# Fitting a nanobody to an acidic, partly nonpolar surface of YdhR

A surface that mixes carboxylates with nonpolar side chains poses a chemical problem. Covering the nonpolar parts releases water favorably, but covering a carboxylate costs energy unless a polar partner replaces the water it loses. Our target, the putative monooxygenase YdhR from Pseudonocardia, presents such a surface, and the binder is a 117-residue nanobody.

Target sequence (possibly one domain of the protein): MAAMQTFVITFRLHDMTDDGYRALRDELAPAFAELPGLLATVWLADAATGTFGGVHLFTDTGAADAFAESRLFRTVVLCPHLADLRVQRFTVDETTTRRTQPGIRIVPTGAITLWPTAGTRSG

Starting nanobody: EVQLVESGGGLVQPGGSLRLSCVGSGRTFSINTMGWYRQAPGQEPEFLARITFTEKIDYADSVKGRFTISRDLAKSTVYLQMDYLKPEDTAVYYCNARILATNTDAWGQGTQVTVSS

Predicted complex (target, then binder):
Amino acid sequence: MAAMQTFVITFRLHDMTDDGYRALRDELAPAFAELPGLLATVWLADAATGTFGGVHLFTDTGAADAFAESRLFRTVVLCPHLADLRVQRFTVDETTTRRTQPGIRIVPTGAITLWPTAGTRSG
Amino acid sequence: EVQLVESGGGLVQPGGSLRLSCVGSGRTFSINTMGWYRQAPGQEPEFLARITFTEKIDYADSVKGRFTISRDLAKSTVYLQMDYLKPEDTAVYYCNARILATNTDAWGQGTQVTVSS
Repeated sequence: MAAMQTFVITFRLHDMTDDGYRALRDELAPAFAELPGLLATVWLADAATGTFGGVHLFTDTGAADAFAESRLFRTVVLCPHLADLRVQRFTVDETTTRRTQPGIRIVPTGAITLWPTAGTRSG
Repeated sequence: EVQLVESGGGLVQPGGSLRLSCVGSGRTFSINTMGWYRQAPGQEPEFLARITFTEKIDYADSVKGRFTISRDLAKSTVYLQMDYLKPEDTAVYYCNARILATNTDAWGQGTQVTVSS
């Protein structure tokens, strides 16, 4: 069985205002939400260092491969306003992850809910 | 700095077609949302079409099915294909870029389209 996959993508902003980055997120979020096999995205921010990004969880290697080959992925990687971009991909250690996430449940439909009810749409 | 130059306007008979071009400047062309608007004398400006940097396309109901927006990233150009033109399509057509970096607009100077027999 192909294991769940995670992308950790981080970057700094270059020549982009706060309003510009908000507009970028507003455009990207629904595009990510439509990706086949995406289970969840956790959007990251560290204002102190100016580092931002996302952690994107996929159901299996096929979904992760499709994302890595997608126009959406190329759009992110090639965006000139996302400096110092790093893309890391990991296979999820599902056994250990399950032990450390008592409030998170993965259902047959691939949905993930952060307890307590943190699973509202982001965007 | 983004600069936009429209071309392709002119006189056309009802039922005819025209293709407008808008050439943009700058290395960030591919990440700007590009759009077309028009304004007839005495009228409010009207949104026509938009293509975002994630390739989402929106059309105004008034032109849906007759107008097609597209772009060529290699040429830094956005197009508006206008088919089945009607006299009420007569207007000055403007290219717009929503600059991602600042979430602000840049405008071209406009190109006249006249549809008459």

All structures here are computed, so every effect on binding is a prediction and not a measurement. Numbering is sequential along each chain and follows no antibody scheme.

Initially, the binder's CDR1 loop rests Ile31 against target Cys79, Pro80 and His81. In CDR2, Thr52 and Thr54 hydrogen-bond to target Glu27, Phe53 lies against target Leu24, Glu27 and Thr75, and Glu55 pairs with target Arg71. In CDR3, Leu100 covers target Met16, Ala23 and Leu24, Ala101 hydrogen-bonds through its backbone to target Thr17, and Asn103 meets target Asp19 and Ala23.

Each trial mutates the binder and is compared with the parent sequence, the best design up to that point.

## The CDR3 contacts and their surroundings

Trial 1, Ile31Met/Thr54Ser/Lys56His/Ala101Ser, is level with the parent sequence by the score. Ser54 keeps the hydrogen bond to target Glu27, and Ser101 keeps the backbone bonds to target Thr17. Positions 31 and 101 lose target His81, and His56 gives up a marginal contact with Glu27. Preserving the hydrogen bonds may explain the tolerance, but the mutations are not kept.

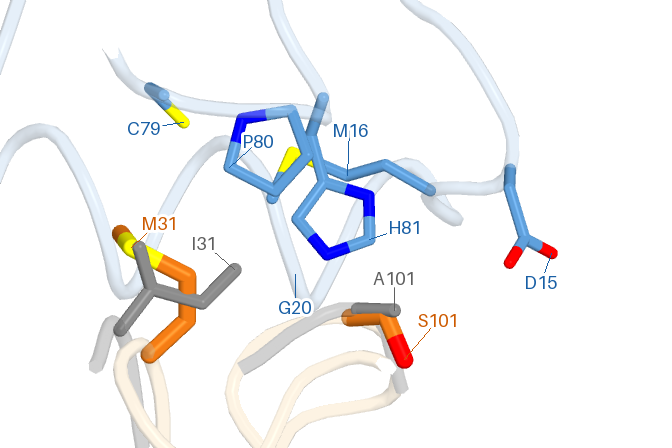
Ala101Ser and Ile31Met near target Met16, Cys79, Pro80 and His81, with old side chains gray, new ones orange and target residues blue. In every panel, a dashed line is a polar contact in that particular model; the discussion ignores those that don't recur across predictions.

In trial 2, Thr52Leu/Leu100Asn underperforms badly in silico, and no reliable bound arrangement emerges. Leucine cannot reproduce the hydrogen bond from Thr52 to target Glu27, while asparagine brings a polar amide to the nonpolar patch that Leu100 covered. Either mismatch could be responsible.

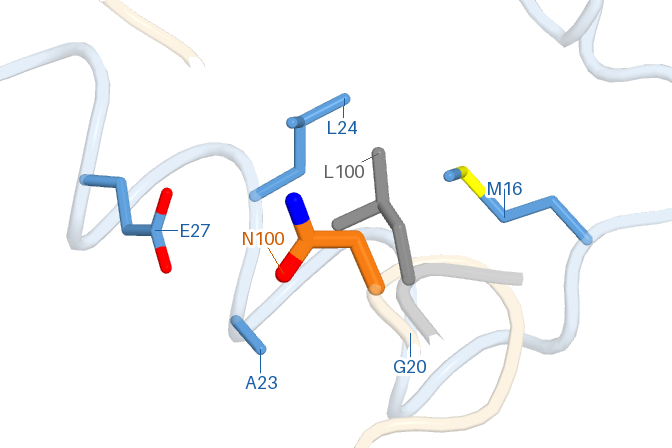
Leu100Asn beside target Met16, Ala23 and Leu24.

Trial 3 introduces Leu100Gly/Ala101Ile, which is far inferior by the score and also cannot be placed with confidence. Glycine removes the side chain that covered target Met16, Ala23 and Leu24. Isoleucine branches close to the backbone and may crowd the bonds to target Thr17.

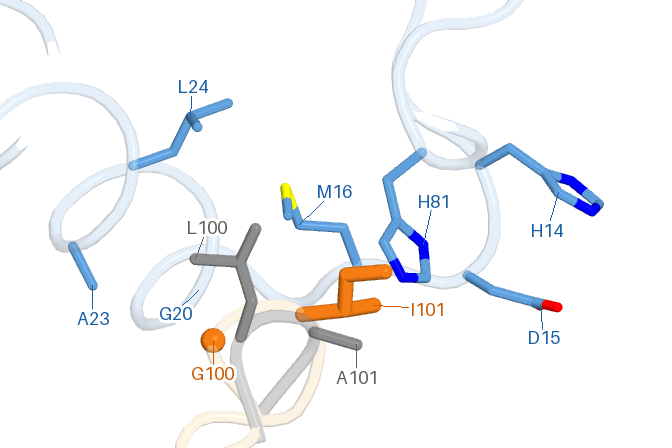
Ala101Ile and Leu100Gly, laid onto the parent sequence's pose near target Met16, Ala23, Leu24 and His81.

## Position 53 and the target's helical face

Phe53Leu/Lys56Arg, in trial 4, outperforms the parent sequence in silico and replaces it. Leu53 keeps target Glu27 and Thr75 but no longer reaches Leu24. Where Lys56 only grazed Glu27, Arg56 forms a salt bridge with it. A guanidinium group complements a carboxylate in both charge and geometry, although the smaller residue at 53 may share the credit.

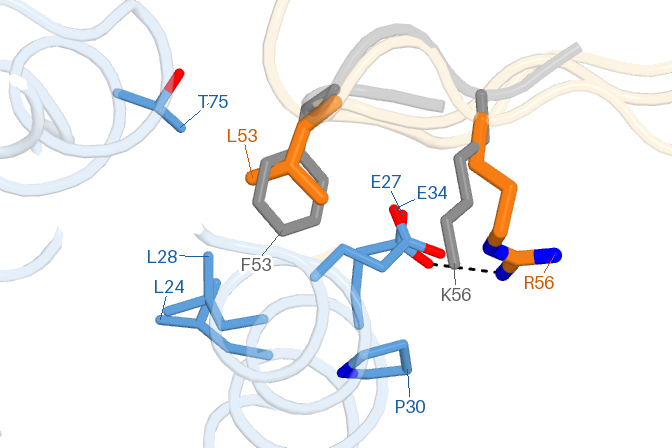
Phe53Leu and Lys56Arg near target Leu24, Glu27, Glu34 and Thr75.

With Leu53Arg/Leu100Tyr, trial 5 underperforms by a wide margin in silico and yields no trustworthy complex. Arginine puts a long, charged chain where leucine lay against target Glu27 and Thr75, and tyrosine adds bulk where leucine met target Met16 and Leu24. This trial cannot separate the two effects.

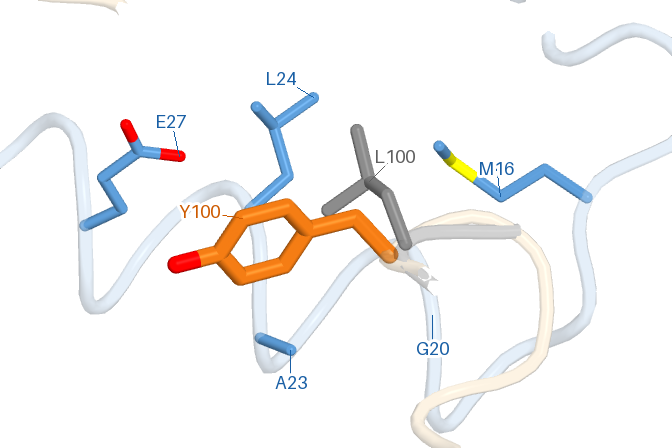
Leu100Tyr beside target Met16, Ala23, Leu24 and Glu27.

Trial 6, Leu53Phe/Asn103Glu, is inferior by the score. The restored phenylalanine adds contacts with target Leu24 and Leu28, but Glu103 sets a negative charge beside target Asp19, where a neutral amide stood. Repulsion is a plausible cause. Elsewhere, binder Ile31 loses target Pro80 and Leu100 loses target Met16.

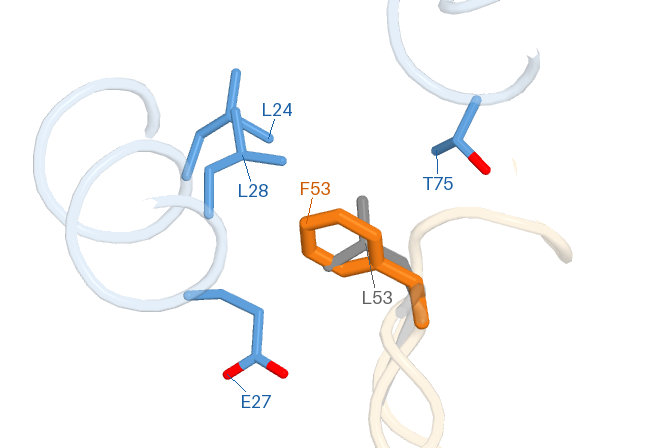
Leu53Phe among target Leu24, Glu27, Leu28 and Thr75.

In trial 7, Leu53Ile/Arg56Ser/Leu100Tyr/Thr102Gly underperforms in silico. Ile53 trades target Thr75 for Leu28, and Gly102, like the threonine it replaces, makes little contact. Tyr100 leaves target Met16 but lies against Ala23, Leu24 and Glu27, hydrogen-bonding to the last. Ser56 has no lasting target contact, so the lost salt bridge to Glu27 may outweigh that new bond.

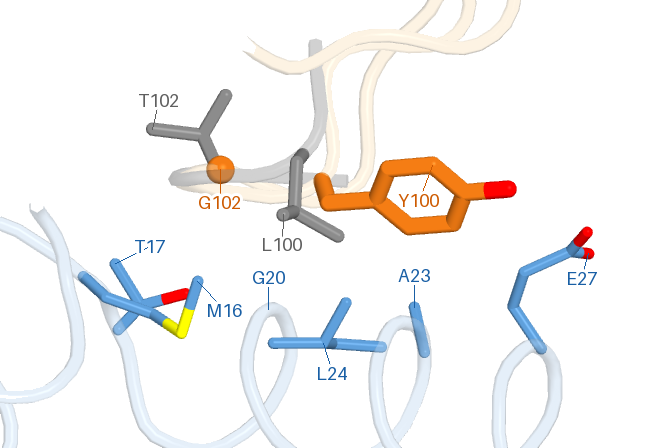
Leu100Tyr and Thr102Gly near target Thr17, Ala23, Leu24 and Glu27.

Trial 8 combines Ile31Phe/Thr52Ser/Leu100Tyr/Thr102Asp and roughly ties in silico, leaving the parent sequence in place. Phe31 extends from target Pro80 to Thr75, Leu78 and Cys79. Ser52 preserves the hydrogen bond to target Glu27, which also gains a salt bridge from binder Arg50, while Asp102 remains peripheral. Tyr100 again covers target Ala23, Leu24 and Glu27. Tyrosine can therefore fit here, which casts suspicion on Arg53 in trial 5.

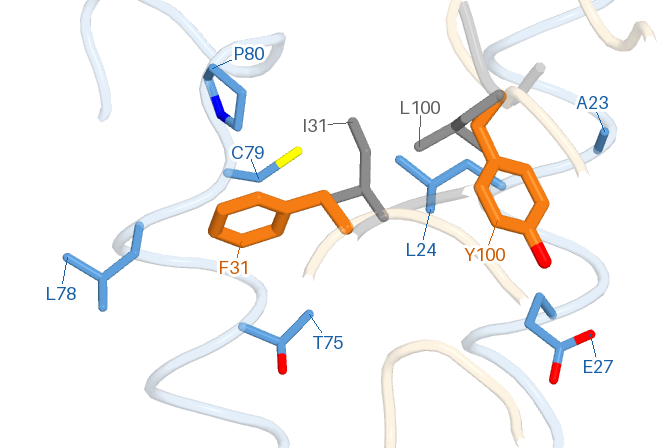
Leu100Tyr and Ile31Phe near target Ala23, Leu24, Glu27, Thr75, Leu78, Cys79 and Pro80.

## The rim of the interface

Thr33Asn/Thr102Tyr, in trial 9, is superior by the score and becomes the parent sequence. Both threonines had little or no contact with the target. Asn33 now hydrogen-bonds to target Glu27, while Tyr102 lies against target Asp15 and Thr17 and hydrogen-bonds to Asp15. Two carboxylates thus gain donors, which probably offsets binder Leu100 shifting from target Met16 and Leu24 toward Glu27.

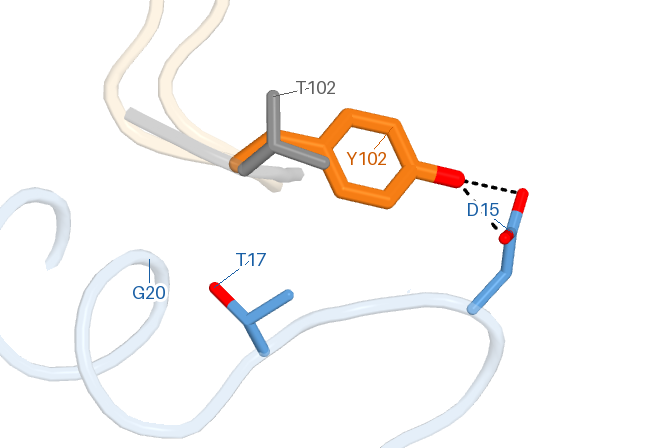
Thr102Tyr beside target Asp15, Thr17 and Gly20.

Trial 10, Thr54Val/Glu55Tyr/Ala101Leu/Asn103Tyr, is markedly inferior by the score, with no dependable binding geometry. Valine removes a hydroxyl near target Ala31, and Tyr55 cannot form the salt bridge to target Arg71. Leu101 enlarges the residue next to target Met16 and His81, and Tyr103 replaces an amide that by now hydrogen-bonds to target Asp19. No single culprit can be identified.

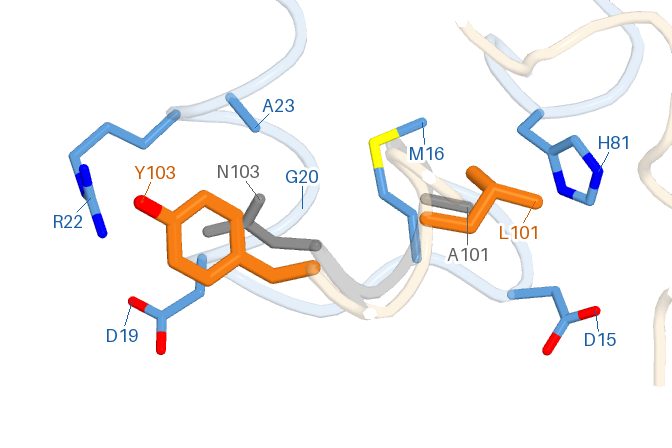
Ala101Leu and Asn103Tyr near target Met16, Asp19, Ala23 and His81.

In trial 11, Ala101Arg/Asn103Gly underperforms the parent sequence in silico. Arg101 keeps the backbone bonds to target Thr17 and forms a salt bridge with Asp15, but gives up Met16 and His81. Gly103 loses the hydrogen bond to target Asp19 and only brushes Ala23. The new ion pair apparently does not repay these losses.

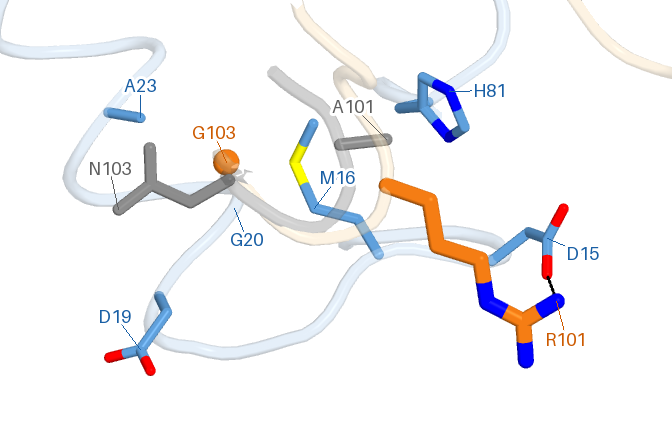
Ala101Arg and Asn103Gly near target Asp15, Met16, Asp19, Ala23 and His81.

Thr54Leu/Tyr102Thr, in trial 12, is about equal by the score and is not carried forward. Leu54 leaves target Ala31 for Leu28, Leu72 and Thr75. Thr102 loses the hydrogen bond to target Asp15, and binder Glu55 loses its salt bridge to target Arg71. New nonpolar packing may balance the polar losses, or all these effects may be small.

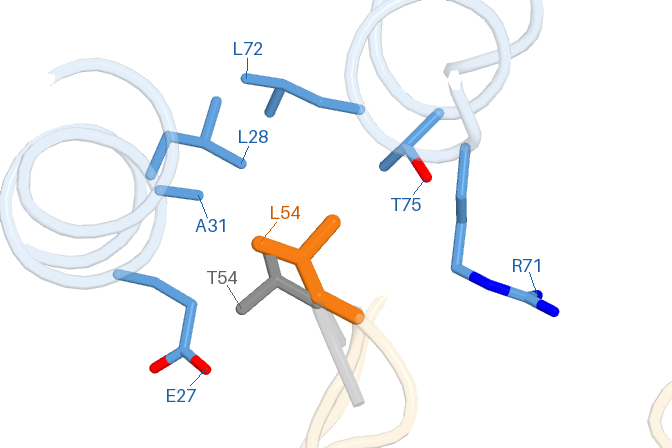
Thr54Leu near target Leu28, Ala31, Arg71, Leu72 and Thr75.

## The contacts at target Glu27, Thr17 and Asp19

Trial 13, Thr28Gly/Asn32Ser/Thr52Arg/Ala101Pro, outperforms in silico and supplies the new parent sequence. Thr52 had drifted to the edge of contact with target Glu27, whereas Arg52 lies against it and forms a salt bridge. Pro101 retains alanine's contacts with target Met16, Thr17 and His81. Proline has no amide hydrogen, so it presumably bonds through its carbonyl while its ring stiffens the loop. Binder Gly28 merely skims His81 and Ser32 makes no persistent contact, making positions 52 and 101 the likelier contributors.

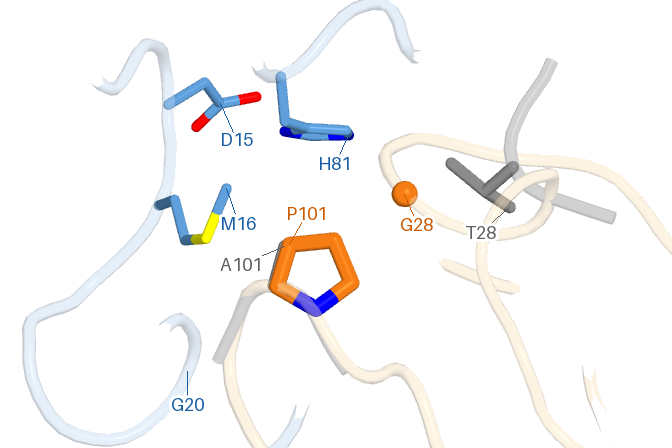
Ala101Pro and Thr28Gly near target Asp15, Met16 and His81.

In trial 14, Ile31Leu/Pro101Ser/Tyr102Phe/Asn103Ser underperforms sharply in silico. Leu31 exchanges target Pro80 for Leu24 and His81. Ser101 keeps the bonds to target Thr17 and adds one to His81, but loses Met16. Phe102 lacks the hydroxyl that bonded to target Asp15, and the shorter Ser103 bonds to the backbone of target Asp19 and loses Ala23. Poorer pairing of both carboxylates and a looser loop could each contribute.

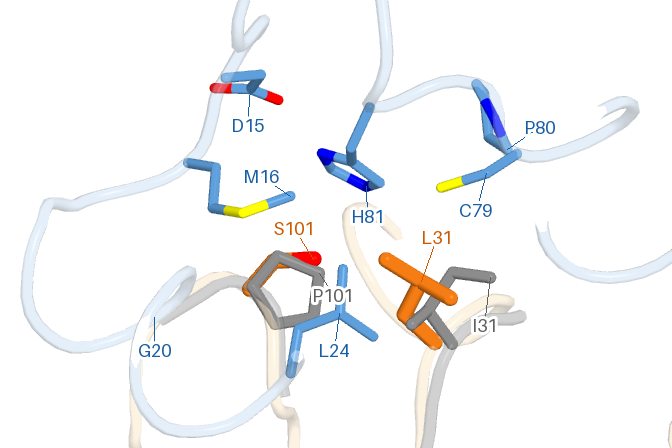
Pro101Ser and Ile31Leu near target Met16, Leu24, Cys79, Pro80 and His81.

Trial 15, Arg52Asn/Pro101Ser, is much inferior by the score. Asn52 offers target Glu27 a neutral hydrogen bond in place of the salt bridge. Ser101 keeps all of proline's partners, though binder Ile31 loses target Pro80 and Thr54 loses target Leu28. Since serine was tolerated in place of alanine in trial 1, the loss of arginine's charge or of proline's rigidity is a better explanation than a clash.

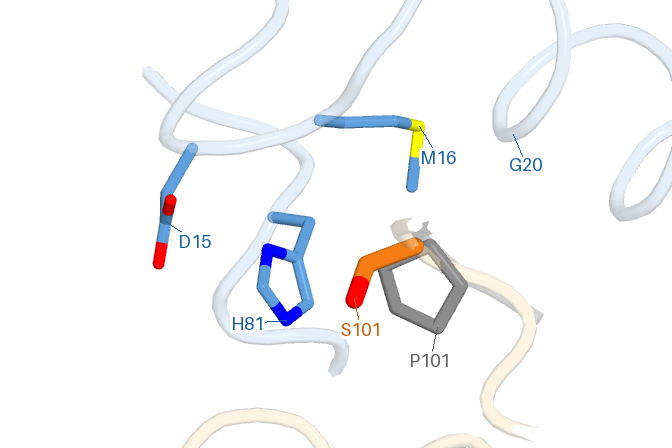
Pro101Ser beside target Asp15, Met16, Gly20 and His81.

With Ile31Leu/Leu53Phe/Arg56Ile/Asn103Gly, trial 16 underperforms heavily in silico. Leu31 again trades target Pro80 for Leu24 and His81, and Phe53 adds target Leu24, Glu27 and Leu28. Ile56 touches target Ala31, replacing an arginine that by now only skirts target Pro30 and Glu34. Gly103 loses both target Asp19 and Ala23. Extra nonpolar contact seems unable to compensate for that loss and for the removal of a positive charge near an acidic surface.

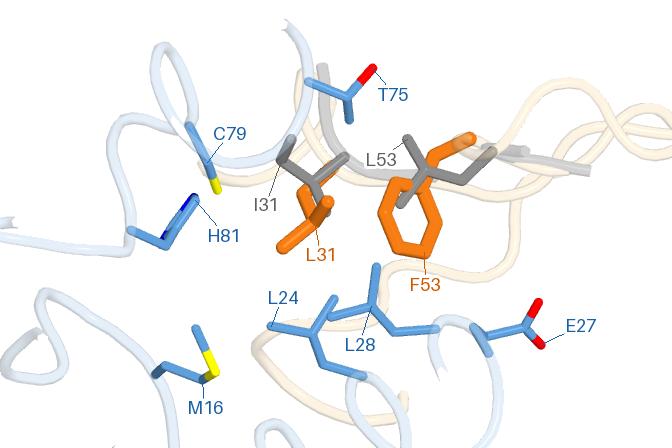
Ile31Leu and Leu53Phe near target Leu24, Glu27, Leu28, Thr75, Cys79 and His81.

Arg52Gly/Asn103His, in trial 17, is far inferior by the score, and its position on the target is uncertain. Glycine removes the salt bridge to target Glu27, while histidine puts a ring where a compact amide bonded to target Asp19. Disturbing two carboxylate partners at once plausibly explains the result.

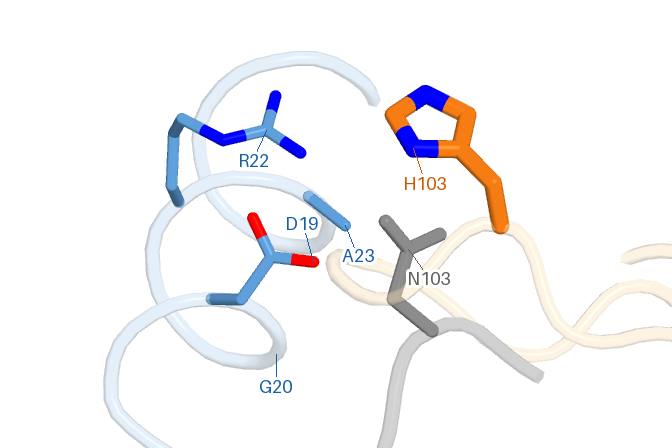
Asn103His, laid onto the parent sequence's pose near target Asp19, Gly20, Arg22 and Ala23.

## What the site asks of a binder

The best design overall comes from trial 13 and is far superior to the starting nanobody by the score, with a confidently predicted interface. It carries Thr28Gly/Asn32Ser/Thr33Asn/Thr52Arg/Phe53Leu/Lys56Arg/Ala101Pro/Thr102Tyr.

Final nanobody: EVQLVESGGGLVQPGGSLRLSCVGSGRGFSISNMGWYRQAPGQEPEFLARIRLTERIDYADSVKGRFTISRDLAKSTVYLQMDYLKPEDTAVYYCNARILPYNTDAWGQGTQVTVSS

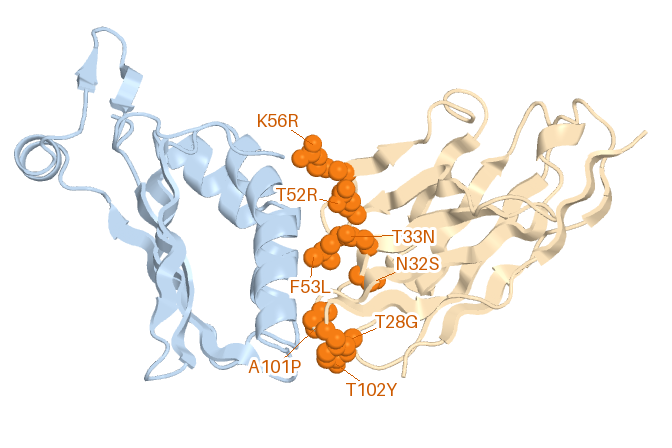
The whole final complex, with the target pale blue, the binder pale orange and side chains that differ from the start as orange spheres.

The predictions favor giving the target's carboxylates positive or hydrogen-donating partners. Target Glu27 takes binder Arg52 and Asn33, target Asp15 takes Tyr102 and the unmutated Arg27, and target Asp19 takes Asn103. Binder Glu55 supplies the opposite charge for target Arg71. Every variant that replaces Asn103 underperforms, although none changes it alone.

Between these polar contacts, the predictions favor moderate side chains: binder Ile31 against target Cys79 and Pro80, Leu53 against Thr75, and Thr54 against Leu28 and Ala31. Position 100 appears to need a substantial nonpolar surface near target Ala23, which leucine or tyrosine can supply. Position 101 is best kept compact, with proline the preferred residue, so that its backbone meets target Thr17 while its side chain touches Met16 and His81.

They disfavor negative charge beside target Asp19, glycine or asparagine at binder position 100, bulky side chains at 101, and extra packing gained at the expense of a partner for Glu27 or Asp19. Because every trial changes several residues, these preferences remain inferences from combinations.